# A minibinder against a cupin domain from Bdellovibrio bacteriovorus

The target was a cupin type-2 domain-containing protein from Bdellovibrio bacteriovorus, possibly just one domain of the full protein. Its binding site combined several strands, a little helix and neighboring loops, including a stretch near the carboxyl terminus. The binder was a 90-residue miniprotein.

Target sequence: MKIIKRAEFQHKQLSSQRTGEVFSRSVVLSELLGMQDVFVHHDIIVPGHRASSPHYHAEVEEFVFVIKGTATIHEGDEASFAKPGDCVVFFPQNENKHFVANDSNEDLEILVVSKSLNTVDVVY

Starting binder sequence: MKQRVLDGRQSYQLNEDVVAKLNAILRFFEENGISPSSNLDEQAKKLEKLIKEVFGVDMKIEMERLEKSVRATVKFEYQGDEEKLVLEIS

The predicted pose of the binder on its target:
């Protein structure tokens, strides 16, 4: 059994070097816990930012759980809101690229879970 | 051709700049091959030069030939830290 306390979360700022866009602050919990089969990260997205550039996955399902705040969930031309306790899944091989945004005036916190692969599965 | 990450931080997938570099490495091998007669030291230097030209970063690349694949150890600075990934190209 391994336990990581919330106070030990050391989020790192994600950004694009190409565009200078600032994304989520993220901590890979699966790495800190030494997990092999499941990829888990916790993200904090400040108002007006998105978690990532639009992308899709080749092989994995991506699960998103909203912990705090209101998320705008984008996939292709569609957008929907998700509130605390809501769950989202992005299916693989859906070339309608997706991303999570914070269009609200408060911080958004999400937990993201997927199968762990040893390949580059993300397509931007 | 396939690229596997055998070792390194799991966070590489969250960083689009790292993903772009990994895709460029795979494309280099798709274009140049991994034939038994290839000089890996020369290929590593060409790849380091390509990464510097395309992305403006220094990446140190060391390669080991395996039976049907190449193992590449790549090191680079990211956000003030040294990142190390071990790749298998086959």
């Amino acid at each position: 059994m391994k336990i990581i306390k919330r106070a030990e979360f050391q989020h790192k700022q994600l950004s694009s070097q190409r565009t200078g866009e600032v994304f989520s602050r993220s901590v890979v919990l699966s790495e800190l816990l030494g997990m092999q089969d499941v990829f888990v990260h916790h993200d904090i997205i400040v108002p007006g930012h998105r978690a990532s550039s639009p992308h899709y996955h080749a092989e994995v399902e991506e699960f998103v759980f909203v912990i705090k705040g209101t998320a705008t969930i984008h996939e292709g031309d569609e957008a929907s809101f998700a509130k605390p306790g809501d769950c989202v899944v992005f299916f693989p091989q859906n070339e309608n690229k997706h991303f999570v945004a914070n269009d609200s005036n408060e911080d958004l916190e999400i937990l993201v879970v997927s199968k762990s692969l040893n390949t580059v599965d993300v397509v931007y | 051709m396939k690229q596997r990450v055998l070792d390194g931080r799991q966070s590489y997938q969250l960083n689009e700049d790292v993903v772009a570099k990994l895709n460029a490495i795979l494309r280099f091998f798709e274009e140049n091959g991994i034939s038994p007669s290839s000089n890996l030291d020369e290929q590593a230097k060409k790849l380091e030069k390509l990464i510097k030209e395309v992305f403006g970063v220094d990446m140190k690349i060391e390669m080991e030939r395996l039976e049907k694949s190449v193992r590449a150890t790549v090191k680079f600075e990211y956000q003030g830290d040294e990142e190390k990934l071990v790749l298998e190209i086959s």

All structures and binding effects described here came from computation, and none was measured.

In the starting model, the binder's first strand made a backbone hydrogen bond from Val5 to target Asn118. Its first helix placed Gln10 against target Ser30, Glu31, Met35 and Phe39, and Leu14 against target Leu14, Phe39 and His41. Its second helix met target Ser16, Gln17, Phe23, Ser53, Val120 and Tyr124. Each variant carried a single change and was compared with the parent sequence, meaning the best design up to that point.

## The first helix and the amino-terminal strand

Changing serine 11 to threonine, in the binder's first helix, was predicted to be strongly deleterious. Ser11 had only grazed target Val28 and Glu31, and the variant could not be placed reliably on the target. Threonine branches close to the backbone and suits a helix poorly, but such faint contacts did not establish a cause.

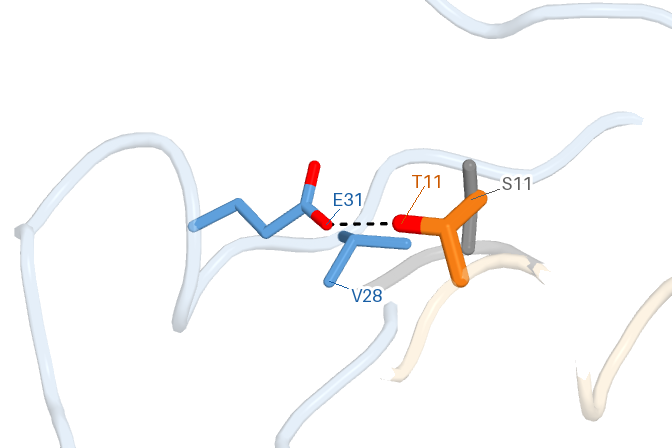
Serine 11 to threonine near target Val28 and Glu31, with the old side chain in gray, the new one in orange and target residues in blue. Each close-up shows one of several predicted models, with close polar atoms joined by dashes; a bond that most other predictions lack is treated as absent in the text.

With glutamine 13 changed to lysine in the same helix, predicted affinity was much lower. Gln13 had lain at the fringe of target Leu117, Val122 and Tyr124. The lysine variant had no dependable binding pose, so the contacts offered no explanation.

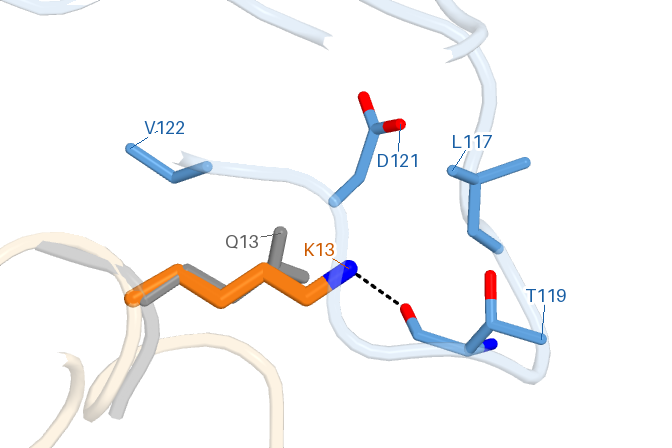
Glutamine 13 to lysine, shown with target Leu117, Thr119, Asp121 and Val122.

Arginine 4 to alanine, in the binder's first strand, also gave a much lower predicted affinity. Arg4 had made only slight contact with target Asn118 and Thr119, yet shortening it left the model uncertain of where the binder sat. The long side chain may have helped settle the strand against this loop.

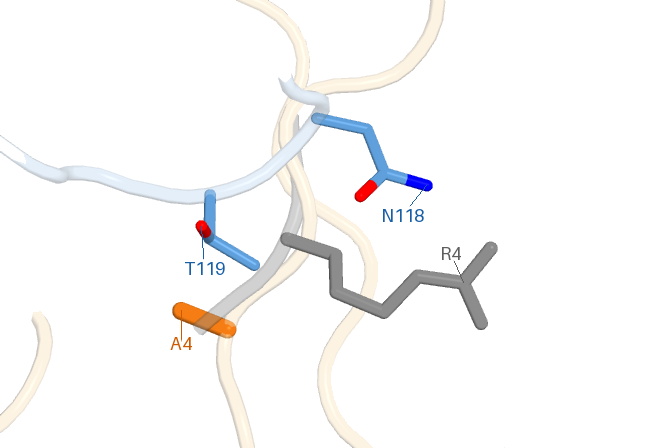
Arginine 4 to alanine beside target Asn118 and Thr119.

Changing the neighboring glutamine 3 to leucine was predicted to be beneficial. Gln3 had brushed target Asn118, Thr119 and Val120, whereas Leu3 made a backbone hydrogen bond to Thr119. Leucine's side chain cannot form hydrogen bonds, so its effect was probably indirect, perhaps a better seating of the strand. Leu3 was carried forward in the parent sequence.

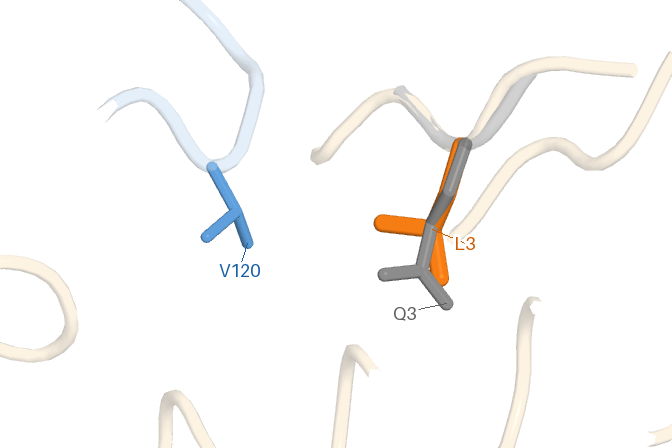
Glutamine 3 to leucine near target Val120.

## The patches around target Ser16, Phe39 and Gln13

Predicted affinity was lower when glutamate 16, in the binder's second helix, became glutamine. Glu16 had hydrogen-bonded to target Ser16 and Ser53 while resting against Ser16, Phe23 and Tyr124. Gln16 kept the aromatic contacts and the bond to Ser53 but lost Ser16. The two side chains are nearly the same size, which suggested that a charged carboxylate was the better partner for this pair of serines.

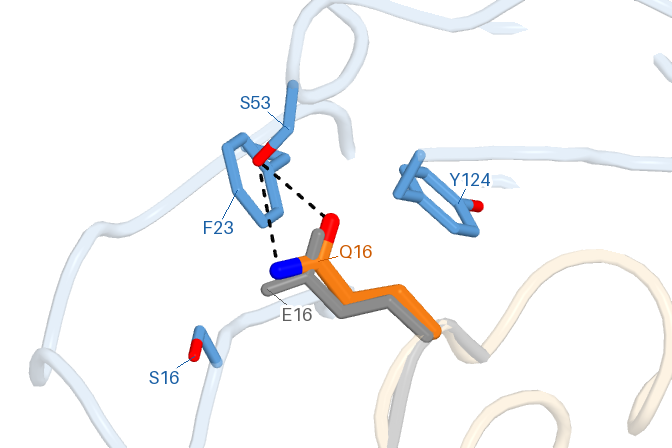
Glutamate 16 to glutamine among target Ser16, Phe23, Ser53 and Tyr124.

Glutamine 13 to lysine, now made in the parent sequence containing Leu3, was predicted to be beneficial. Here Gln13 had rested against target Phe39. Lys13 kept that contact and added hydrogen bonds to target Ser116 and the backbone of Leu117, although binder Tyr12 lost its bond to the backbone of target Thr119. Lysine can lay its hydrocarbon stem on a ring and still reach polar groups with its tip.

The same change had thus given opposite results in sequences differing only at position 3. Leu3 may have established a pose in which lysine could find these partners. Lys13 joined the parent sequence.

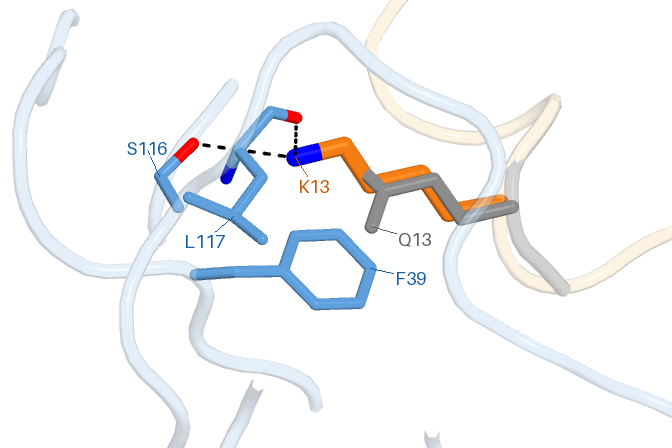
Glutamine 13 to lysine with target Phe39, Ser116 and Leu117.

Glutamine 79 to threonine, in a binder loop, was predicted to be neutral. Gln79 had hydrogen-bonded to the backbone of target Gln13, and the shorter threonine made no consistent contact. That bond evidently contributed little, perhaps because water could replace it. The parent sequence kept Gln79.

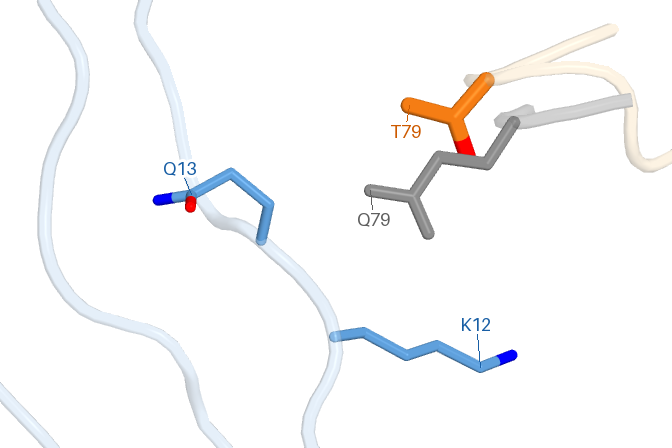
Glutamine 79 to threonine near target Lys12 and Gln13.

## Contacts with the target's carboxyl-terminal loop and Gln13

Changing binder arginine 4 to glycine left predicted affinity far lower. In this parent sequence Arg4 lay against target Asn118, while Gly4 only skimmed Asn118 and Thr119. As with alanine, the loss of a long side chain was a plausible cause, and glycine may also have made the strand more flexible.

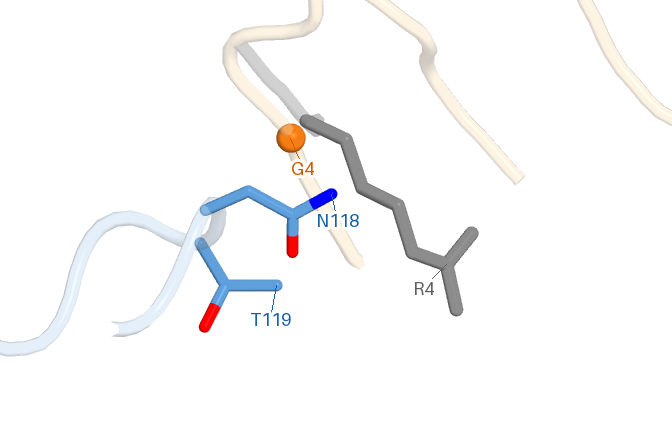
Arginine 4 to glycine beside target Asn118 and Thr119.

For glutamine 79 to leucine, predicted affinity was essentially unchanged. The binder loop gave up its hydrogen bond to the backbone of target Gln13 and retained only a glancing contact with that residue. Both a polar and a nonpolar replacement had now been tolerated, marking the position as permissive. This change was not adopted.

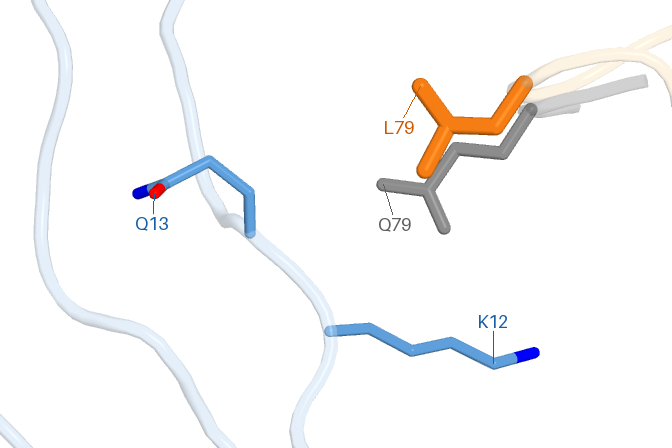
Glutamine 79 to leucine near target Lys12 and Gln13.

Lysine 13 to valine in the binder's first helix was predicted to be highly deleterious. Val13 still touched target Phe39, but the hydrogen bonds to Ser116 and the Leu117 backbone were gone. Elsewhere, binder Gln10 gained a bond to the backbone of target Glu31, and binder Val19 lost contact with target Val122. Packing against the ring was apparently insufficient without lysine's reach and polar tip.

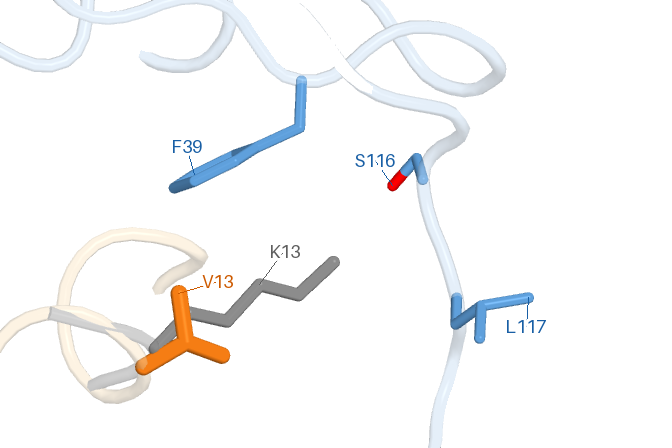
Lysine 13 to valine with target Phe39, Ser116 and Leu117.

When binder arginine 4 became methionine, the change was predicted to be neutral. Met4 lay against target Asn118 just as Arg4 had. Taken with alanine and glycine, this suggested that the position needed a side chain long enough to cover the asparagine, and that positive charge was dispensable. Arg4 stayed in the parent sequence.

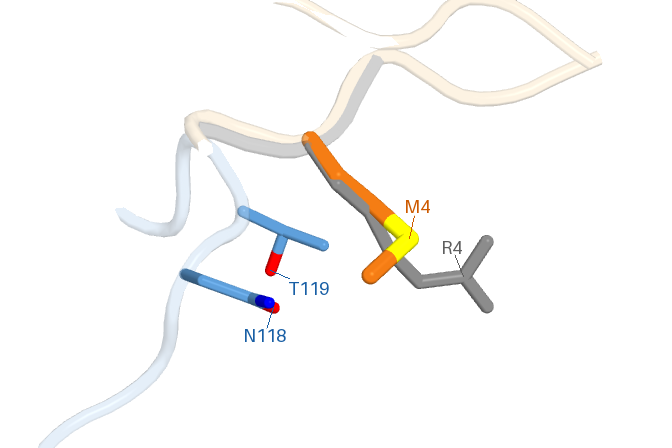
Arginine 4 to methionine beside target Asn118 and Thr119.

## The two helices and the surfaces beneath them

Glutamate 16 to arginine gave a sharply lower predicted affinity. Where binder Glu16 had bridged target Ser16 and Ser53 and packed against Phe23 and Tyr124, the arginine variant yielded no trustworthy pose. Reversed charge and added bulk could each have disrupted this patch, especially with target Arg18 nearby, but their effects could not be separated.

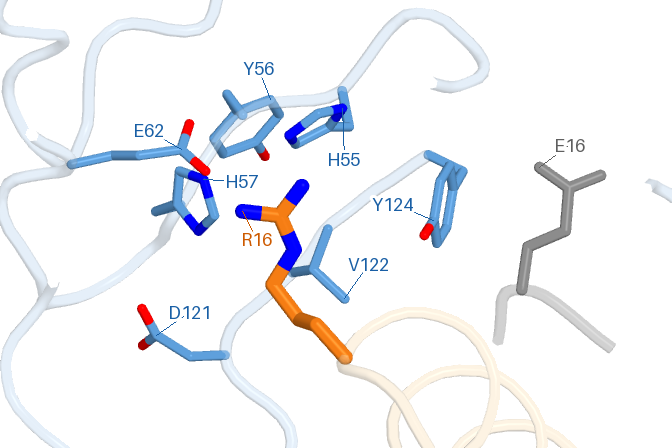
Glutamate 16 to arginine, with the variant laid onto the earlier design's pose and target His55, Tyr56, His57, Glu62, Asp121, Val122 and Tyr124 drawn.

Predicted affinity was higher with tyrosine 12 changed to tryptophan in the binder's first helix. Tyr12 had been in only marginal contact with target Leu117, Asn118 and Thr119. Trp12 packed against Asn118 and Val120, so the broader indole ring probably covered loop surface that tyrosine had left exposed. The parent sequence now carried Leu3, Trp12 and Lys13.

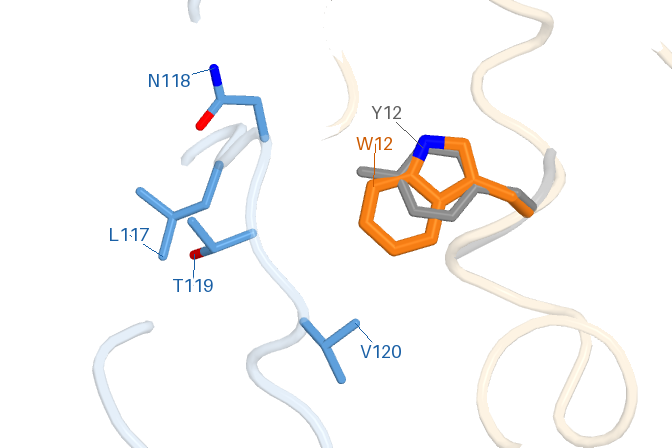
Tyrosine 12 to tryptophan with target Leu117, Asn118, Thr119 and Val120.

Changing binder lysine 13 to leucine was predicted to be strongly deleterious. Leu13 lost the contacts with target Phe39, Ser116 and Leu117 and lay against Asn118 and Thr119 instead. Other contacts shifted too. Binder Leu3 regained a backbone bond to target Thr119, and binder Ser11 engaged target Val28 and Glu31, while binder Arg4 lost target Asn118 and binder Gln10 lost target Ser30. Leucine suits a helix better than valine, so the shared outcome pointed to the missing amine, which may have held the helix in register.

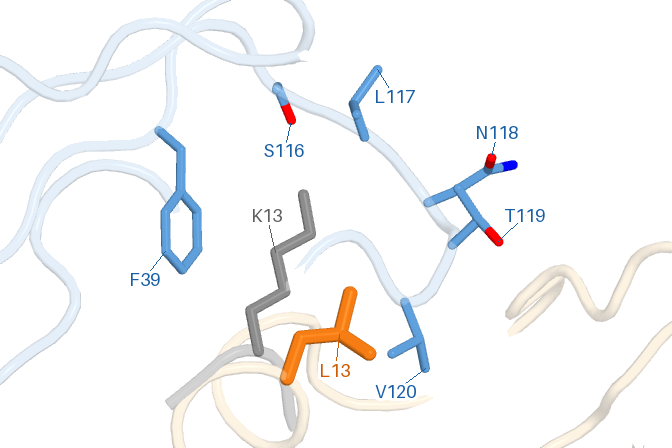
Lysine 13 to leucine with target Phe39, Ser116, Leu117, Asn118, Thr119 and Val120.

With binder glutamine 10 changed to isoleucine, predicted affinity was far lower. Gln10 had hydrogen-bonded to target Ser30 and the Met35 backbone, made a backbone bond to Glu31, and packed against Ser30, Glu31 and Phe39. Ile10 had no lasting contact with the target. Binder Arg4 picked up target Thr119, but binder Glu16 stopped packing against target Ser16 and binder Gln79 lost its bond to target Gln13. These scattered effects suggested that the glutamine's amide had helped anchor the whole pose.

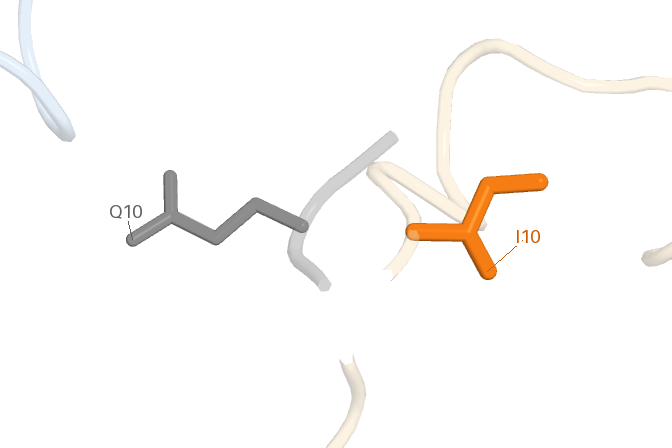
Glutamine 10 to isoleucine, with the old binder laid onto the new pose and no target residue close enough to be drawn.

Glutamate 16 to aspartate in the binder's second helix was predicted to be deleterious. Asp16 kept the hydrogen bond to target Ser16 and the packing against Ser16 and Tyr124, and it formed a salt bridge with target Arg18. However, it no longer reached Ser53 or Phe23, and the salt bridge apparently did not compensate. Glutamine had preserved the length and aspartate the charge, which implied that this patch favored both together.

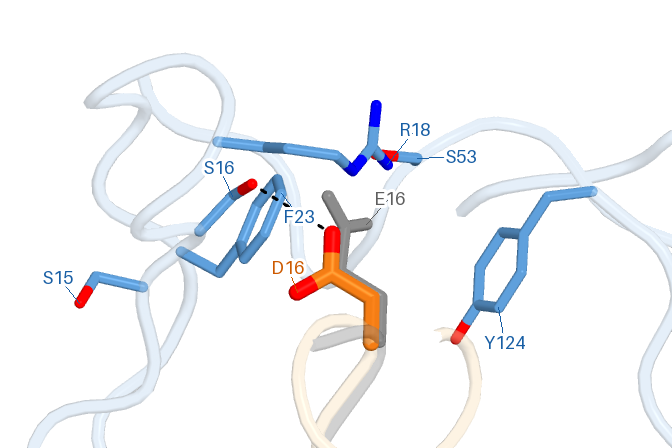
Glutamate 16 to aspartate among target Ser15, Ser16, Arg18, Phe23, Ser53 and Tyr124.

Leucine 22 to phenylalanine, further along that helix, gave a much lower predicted affinity. Leu22 had rested on target Val120, and the variant could not be positioned with confidence. A rigid ring may have crowded this contact or disturbed the binder's own packing, but without a pose the cause remained unclear.

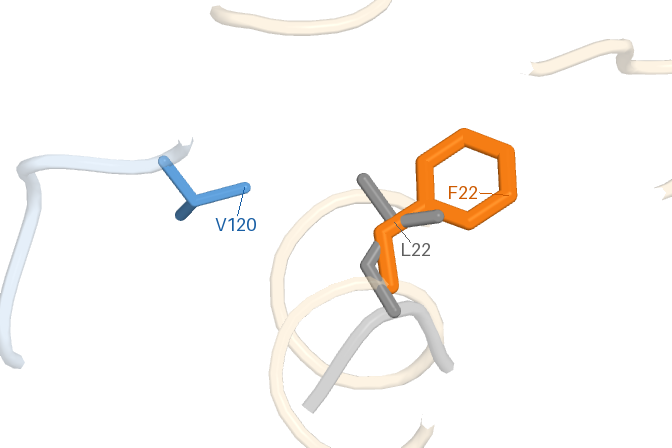
Leucine 22 to phenylalanine beside target Val120.

## The complete interface

The best design overall combined glutamine 3 to leucine, tyrosine 12 to tryptophan and glutamine 13 to lysine. Its predicted affinity was much higher than that of the starting binder, and its interface was modelled with confidence.

Final binder sequence: MKLRVLDGRQSWKLNEDVVAKLNAILRFFEENGISPSSNLDEQAKKLEKLIKEVFGVDMKIEMERLEKSVRATVKFEYQGDEEKLVLEIS

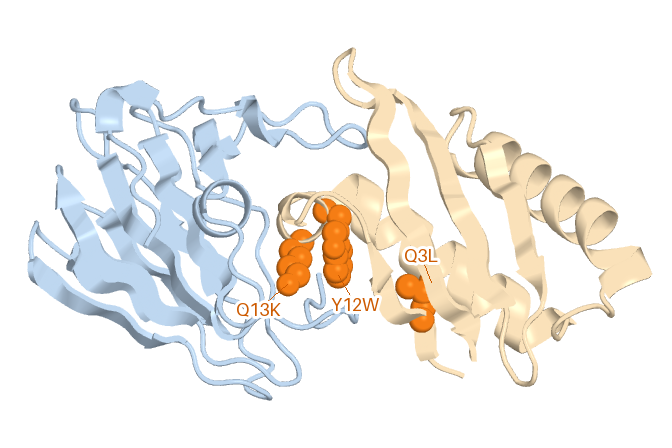
The whole final complex, with the target in pale blue, the binder in pale orange and side chains that differ from the start as orange spheres.

The predictions favored a binder that held the target's loop from Ser116 to Val120 through several neighboring positions. This called for a long side chain at binder position 4, either arginine or methionine, and tryptophan at 12 against target Asn118 and Val120. Lysine at 13 linked target Phe39 to Ser116 and the Leu117 backbone, but it was favored only once Leu3 was present. Leu3 itself had no steady contact in the final model.

Across the rest of the site, the predictions favored glutamine at binder position 10 for target Ser30, Glu31 and Met35, and glutamate at 16 to span target Ser16 and Ser53. Binder Val5, Leu14, Asp17 and Val19 also made contacts but were never varied, while position 79 tolerated both replacements. The choices disfavored by the predictions were very small residues at 4, aliphatic replacements at 10 or 13, threonine at 11, phenylalanine at 22, and a shorter, neutral or positive side chain at 16.